The target is RNA 2',3'-cyclic phosphodiesterase from unclassified Candidatus Altiarchaeales: MVSMVRAFIAIPCPEELKKNMLEIQRAINKLGKMKLVEPENIHLTLKFLGYVEDNKLNKLIDALNFISENRKFEISLRGIGAFPGPGYVRVIWVGVDKGSDKIMIIQRGIDEKLSSHGFEKDKRFHPHFTLARVRSVDKQQIRRFLREKETLEFGSFEVTEINLMESKLSPGGPIYSIIHTFELS

The starting binder is an 89-residue miniprotein: MYLTKEERVKIFEKYIKKAKDEPEKRKENLLIALGKIINLLNENQEEKKVYDPLDEAEELELETVAAKTPEGLKKLVKKIEKLIEKIKK

Predicted structure:
Amino acid sequence: MVSMVRAFIAIPCPEELKKNMLEIQRAINKLGKMKLVEPENIHLTLKFLGYVEDNKLNKLIDALNFISENRKFEISLRGIGAFPGPGYVRVIWVGVDKGSDKIMIIQRGIDEKLSSHGFEKDKRFHPHFTLARVRSVDKQQIRRFLREKETLEFGSFEVTEINLMESKLSPGGPIYSIIHTFELS
Amino acid sequence: MYLTKEERVKIFEKYIKKAKDEPEKRKENLLIALGKIINLLNENQEEKKVYDPLDEAEELELETVAAKTPEGLKKLVKKIEKLIEKIKK
């Protein structure tokens, strides 16, 4: 039996912005039944890899070292949105305004590099920080909430690193740990 | 280039066939297939679905992670095959 790692690549959310995220998460929680993302787990996923054999992690890390060639850059967090959309809300998220195109470029590079390593490209990538998964919600209340928060500002920060993460599924929710950090230049 | 839905489904089926053929790697191949299924479903969520296959895929992922017996894994092969057939529609 080969050991498997449930892996993803992500930009971490800095501690100083987590208070803003907590405040909006409390408002979201009042709209219905929600599974809120724990503050320590808030992040921007660049690519979900699924399950990777443990003995292939070093080769994966080597393939991804080009990430560190990117310079540090600023992003701004703005607006509350939903997937798939306001008519059916499964996920509630905070978007990226400034720096979004840089994130798109980095994600495309990761997609391109990994397409030859058995990881399909994501044609619908959208930079976002997930705040909650919806179990039930009133459609009018959630549509009003999304409309009211469409341009809400959550601050900005400099992206200095991108992490290869492990996700372990557990009854209490996923437990994340860092497999490798790619420091930006 | 981006793969079509049909090309992505063929990849799921490839890993299901490996899971059937290789008992000692059955769990691993099912998890690989489920990870790829979940990725496709996240890309293609639609607002007006009465049935959401993403919920079923995530439940099957949890079941597969927790599975401890060959018999349980054989049942999961069949359940995941049924999910794939629903996705093809």
């Amino acid at each position: 039996m080969v050991s498997m790692v449930r892996a993803f690549i992500a930009i971490p959310c800095p501690e100083e912005l987590k208070k803003n995220m907590l405040e909006i998460q409390r408002a979201i929680n009042k709209l219905g039944k929600m599974k809120l993302v724990e503050p320590e787990n808030i992040h921007l996923t660049l690519k979900f890899l699924g399950y990777v054999e443990d003995n292939k992690l070093n080769k994966l890390i080597d393939a991804l070292n080009f990430i560190s060639e990117n310079r540090k850059f600023e992003i701004s967090l703005r607006g509350i949105g939903a997937f798939p959309g306001p008519g059916y809300v499964r996920v509630i998220w905070v978007g990226v305004d400034k720096g979004s195109d840089k994130i798109m470029i980095i994600q495309r590079g990761i997609d391109e590099k990994l397409s030859s390593h058995g990881f399909e490209k994501d044609k619908r990538f959208h930079p976002h920080f997930t705040l909650a998964r919806v179990r039930s919600v009133d459609k009018q209340q959630i549509r009003r909430f999304l409309r009211e928060k469409e341009t809400l500002e959550f601050g900005s920060f400099e992206v200095t690193e991108i992490n290869l993460m492990e996700s372990k599924l557990s009854p209490g929710g996923p437990i994340y740990s860092i497999i490798h950090t790619f420091e930006l230049s | 280039m981006y793969l079509t839905k049909e090309e992505r489904v063929k990849i799921f089926e490839k890993y299901i066939k490996k899971a059937k053929d290789e008992p000692e790697k059955r769990k691993e191949n099912l998890l690989i297939a489920l990870g790829k299924i979940i990725n496709l479903l996240n890309e293609n969520q639609e607002e007006k679905k009465v049935y959401d296959p993403l919920d079923e895929a995530e439940e099957l992922e949890l079941e597969t992670v927790a599975a401890k017996t060959p018999e349980g894994l054989k049942k999961l092969v069949k359940k995941i095959e049924k999910l794939i057939e629903k996705i093809k529609k």

The target's site combines strand residues (M4, R6, F48, Y51, F83, R90, L169), a loop carrying P84 and Y88, and a charged loop from E120 to R124. All structures and binding outcomes here are computed, and none has been measured. Each design makes replacements in the template, the best binder so far.

Design 1 is N39->F/E58->W. Binder N39 lies against target F48 and hydrogen-bonds to its backbone, while E58 forms a salt bridge with target R90. Predicted affinity is far lower than the template's. No reliable pose emerges, perhaps because aromatic rings cannot reproduce those polar interactions.

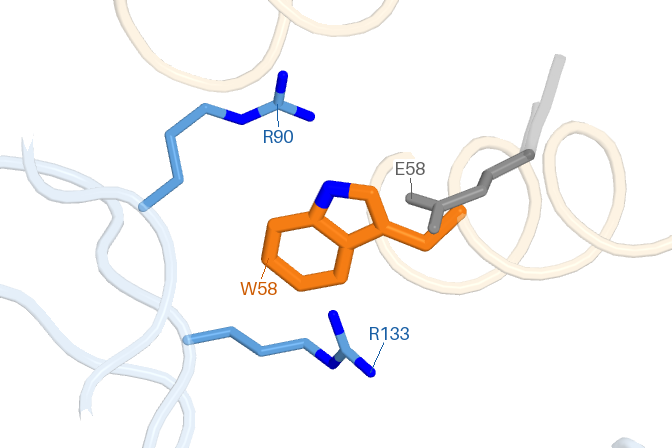
E58->W near target R90 and R133, with the old side chain gray, the new one orange and target residues blue. Throughout, dashed lines are the polar contacts of just the one model drawn; the discussion ignores those that don't recur across predictions.

Design 2 is E47->W/E61->F. E47, in a binder loop, rests on target P84 and G85. E61, in helix 3, pairs with target R6, hydrogen-bonds to target Y51 and touches target L169. The computed verdict is a large loss. The binder's placement becomes uncertain, plausibly because phenylalanine supplies neither of E61's polar bonds.

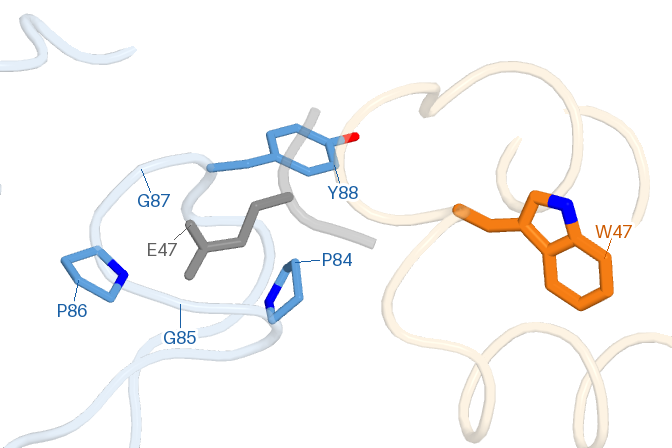
E47->W laid onto the template's pose, beside target P84 through Y88.

Design 3, M1->D/E61->Y, changes that same glutamate and the binder's first residue, which grazes target K121. With these replacements, predicted binding drops sharply, and no pose is dependable. Tyrosine can hydrogen-bond, but probably cannot substitute for a negative charge beside target R6.

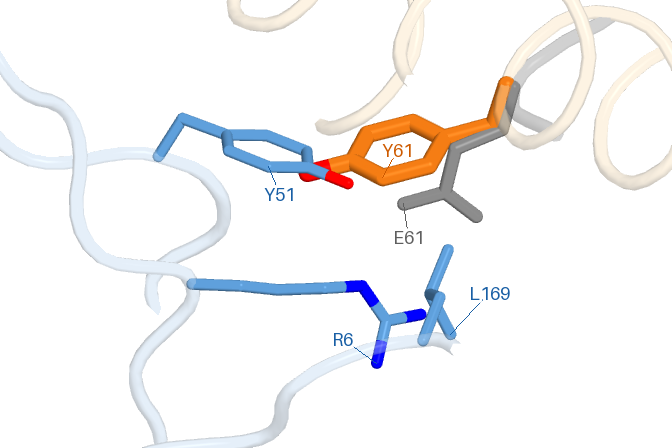
E61->Y laid onto the template's pose, with target R6, Y51 and L169.

Design 4 is K36->D/E58->K. K36, in helix 2, bonds to target E120 and the backbone of G118; E58 pairs with target R90. The variant is modelled as a severely compromised binder. Its pose is unresolved, and each reversal would presumably turn attraction into repulsion.

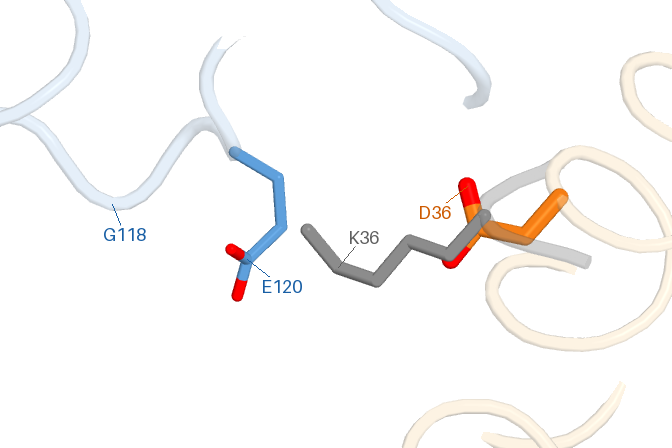
K36->D beside target G118 and E120.

Design 5, N39->Y/E43->F, changes the helix 2 asparagine at target F48 and a glutamate near the like-charged target D122. The pair appears to impair predicted binding. Y39 lies on target F48 without the hydrogen bond, and F43 meets target F83. The pose shifts and binder Y2 leaves the charged loop, which may outweigh the new packing.

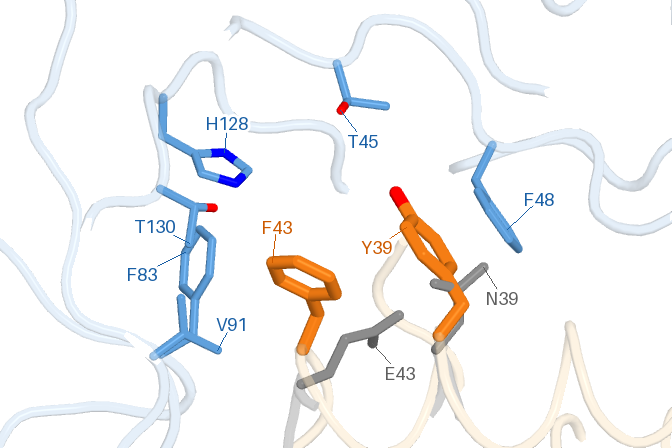
N39->Y/E43->F near target F48, F83 and H128, with the old binder laid onto the new pose.

Design 6, E47->F/E61->F, revisits the glutamates facing target P84 and R6. Expected affinity is much lower than the template's. No trustworthy pose results, and the loss of E61 is again a suspect, though it is not isolated.

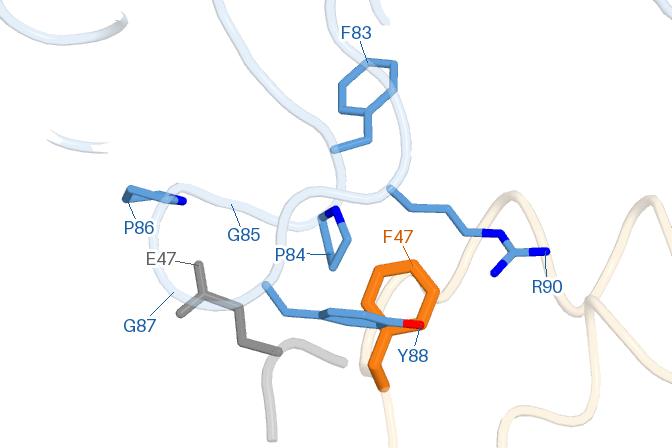
E47->F laid onto the template's pose, near target F83 through Y88 and R90.

Design 7, E58->K/E61->L, replaces helix 3 partners of target R90 and R6. The prediction is a heavy loss. The model cannot place the binder with confidence, consistent with those arginines preferring acidic neighbours.

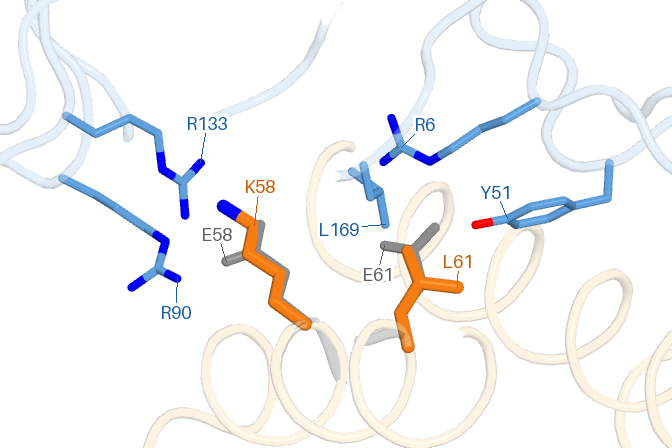
E58->K/E61->L laid onto the template's pose, with target R6, Y51 and R90.

Design 8 is R8->I/L54->I. R8, in helix 1, touches target E120, and L54, in helix 3, touches target R90. Make these replacements and modelled binding goes down. I8 finds no steady partner, I54 only brushes target R90, and the shifted pose costs binder K36 its bond to target G118. Isoleucine may lack the reach or shape required.

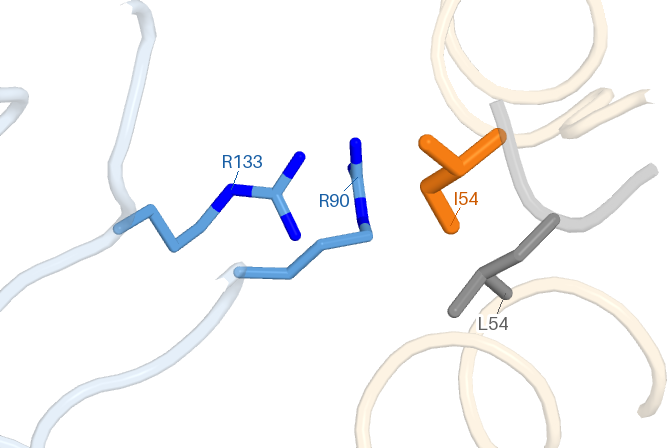
L54->I beside target R90 and R133.

Design 9, K36->Y/E43->Q, alters the lysine paired with target E120 and the glutamate beside target D122. It behaves computationally as a much poorer binder. No clear pose emerges; as in design 4, losing the lysine's bonds may be responsible.

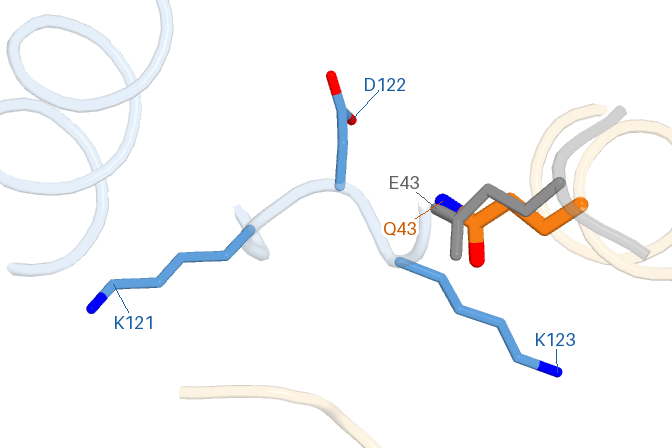
E43->Q beside target K121, D122 and K123.

Design 10, Y2->F/E43->Q, combines that glutamine with a change to the loop tyrosine lying along target K121 to K123. This appears to enhance predicted binding. F2 keeps the packing, Q43 hydrogen-bonds to the backbone of target K123 and R124, and binder N39 trades packing on target F48 for a bond to D122. Removing a negative charge beside that aspartate probably helps, although F2 may contribute. This becomes the template.

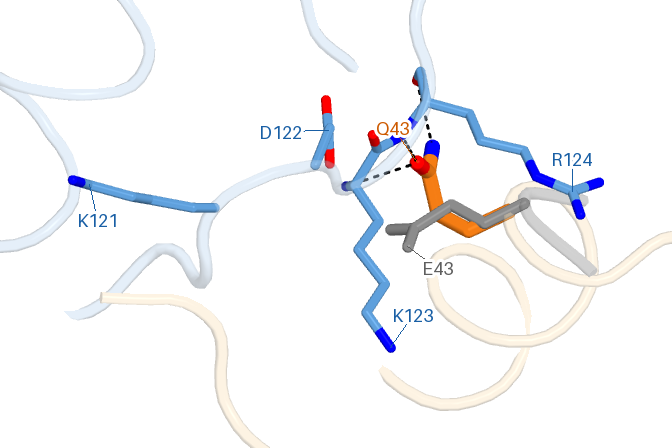
E43->Q beside target K121 through R124.

Design 11, I11->L/Q43->E, changes a helix 1 contact with target E120 and reverts the glutamine at the charged loop. Computed affinity is far lower than the new template's. L11 keeps its contact, but E43 lacks the bonds to target R124, and binder N39 and R8 lose target D122 and E120, respectively. This supports a neutral residue at 43 without proving the case.

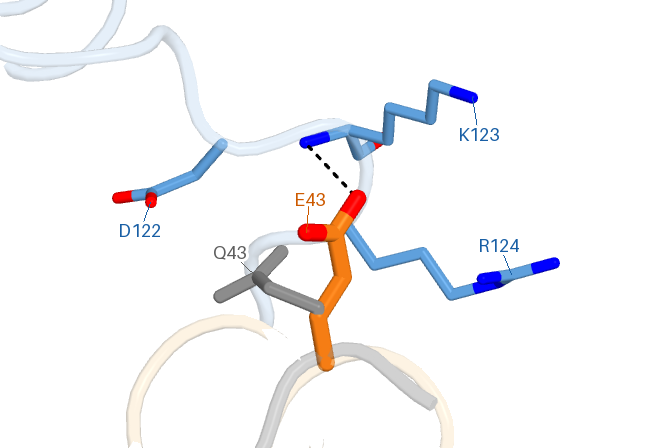
Q43->E beside target D122, K123 and R124.

Design 12 is E28->A/K74->E. E28, in helix 2, rests on target M4, while K74, in helix 4, has no stable target contact. The predicted result is a gain. A28 still touches target M4, E74 remains unengaged, and binder K25 and K27 reach target V2 and M1. A small nonpolar residue may suit this hydrophobic patch, but either replacement could be responsible. Both enter the template.

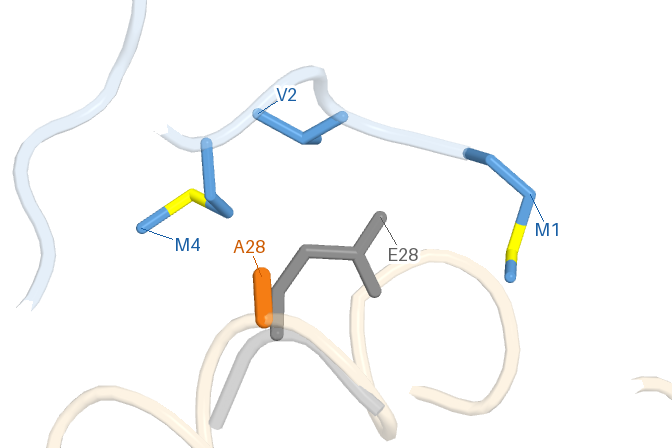
E28->A beside target M1, V2 and M4.

Design 13, F2->V/E61->K, replaces the ring along the target's charged loop and the glutamate at target R6. With both in place, expected binding falls steeply. The pose is uncertain; lysine probably repels the arginine, and valine may cover less of the loop.

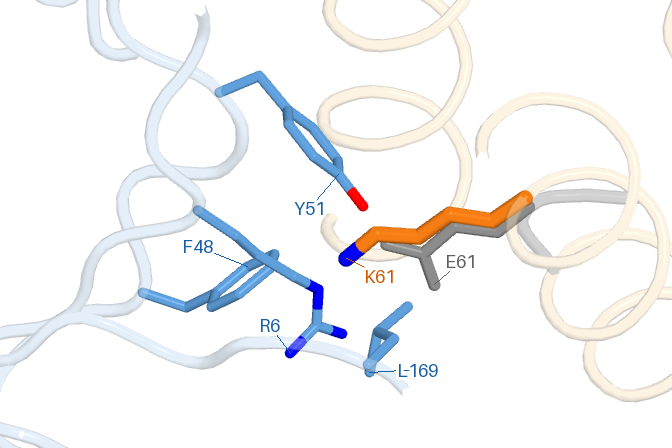
E61->K laid onto the template's pose, with target R6, F48, Y51 and L169.

Design 14 is L31->G/K48->V. L31, in helix 2, sits against target Y51, and K48, in helix 3, skims target Y88. The variant is modelled as a far weaker binder. V48 settles on target Y88, but G31 hardly reaches target Y51. Glycine likely sacrifices hydrophobic packing and may also loosen the helix.

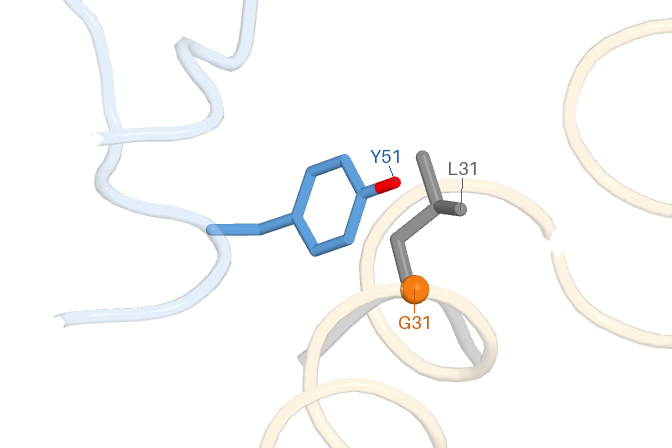
L31->G beside target Y51.

Design 15, F2->K/E47->S, changes the loop residues touching target K121 to K123 and G85. It appears to weaken computed binding. K2 exchanges the ring's packing for a hydrogen bond to target K123's backbone, S47 just grazes target P84 and Y88, and binder E58 loses its salt bridge. New hydrogen bonds seemingly do not repay these losses.

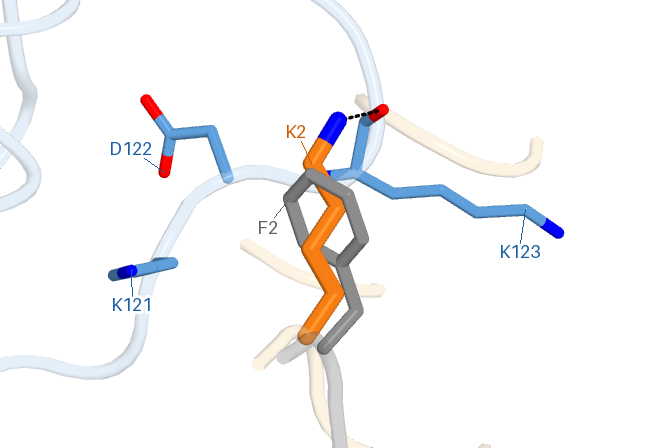
F2->K beside target K121, D122 and K123.

Design 16 is Q45->R/K49->D. Loop residue Q45 touches target P84, and K49, in helix 3, lies near the like-charged target K139. Predicted affinity is higher than the template's. R45 lies against target F83 and hydrogen-bonds to target H128, while D49 has no lasting contact. Binder I38 gains target F48, and N44 takes over from Q43 in bonding to target R124. Longer reach and relieved repulsion may both help, and both replacements are kept.

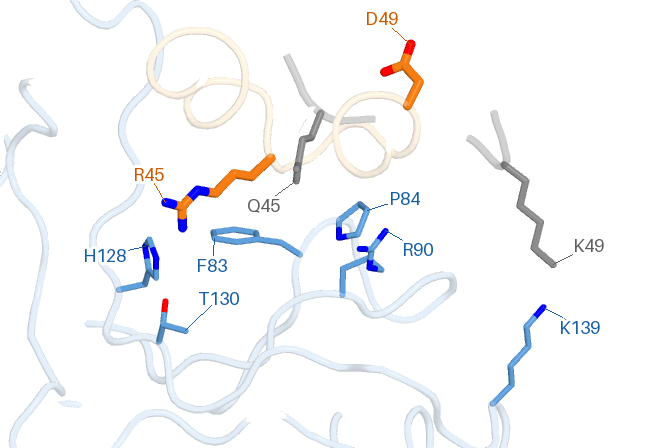
Q45->R/K49->D with target F83, P84, H128 and K139.

Design 16 is the best overall, carrying Y2->F/E28->A/E43->Q/Q45->R/K49->D/K74->E, and is predicted to bind far better than the start. Its sequence is: MFLTKEERVKIFEKYIKKAKDEPEKRKANLLIALGKIINLLNQNREEKDVYDPLDEAEELELETVAAKTPEGLEKLVKKIEKLIEKIKK

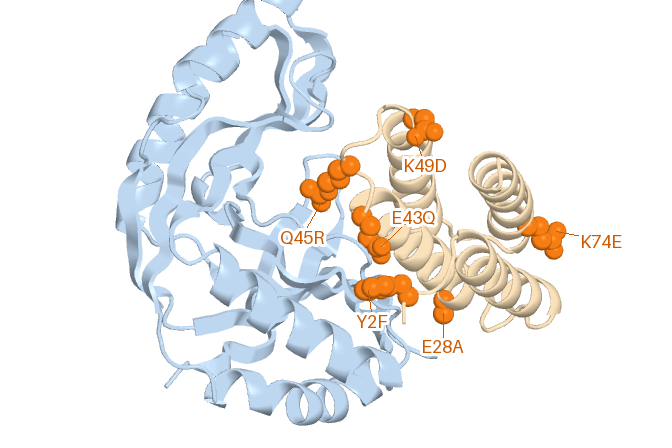
The final complex, with the target pale blue, the binder pale orange and side chains that differ from the start as orange spheres.

Because the replacements came in pairs, preferences at single positions are inferences. The predictions favor acidic helix 3 residues facing the target's arginines: E61 at target R6 and Y51, and D55 at target R90. Along the target's charged loop, they favor an aromatic ring at binder position 2, lysine at 36 and neutral amides at 39 and 43. Elsewhere they favor leucine at 31 against target Y51, a small residue at 28 against target M4, and arginine at 45 reaching target F83 and H128. They disfavor like charges near target D122 or K139, glycine at 31, and swapping salt bridges or hydrogen bonds for aromatic bulk.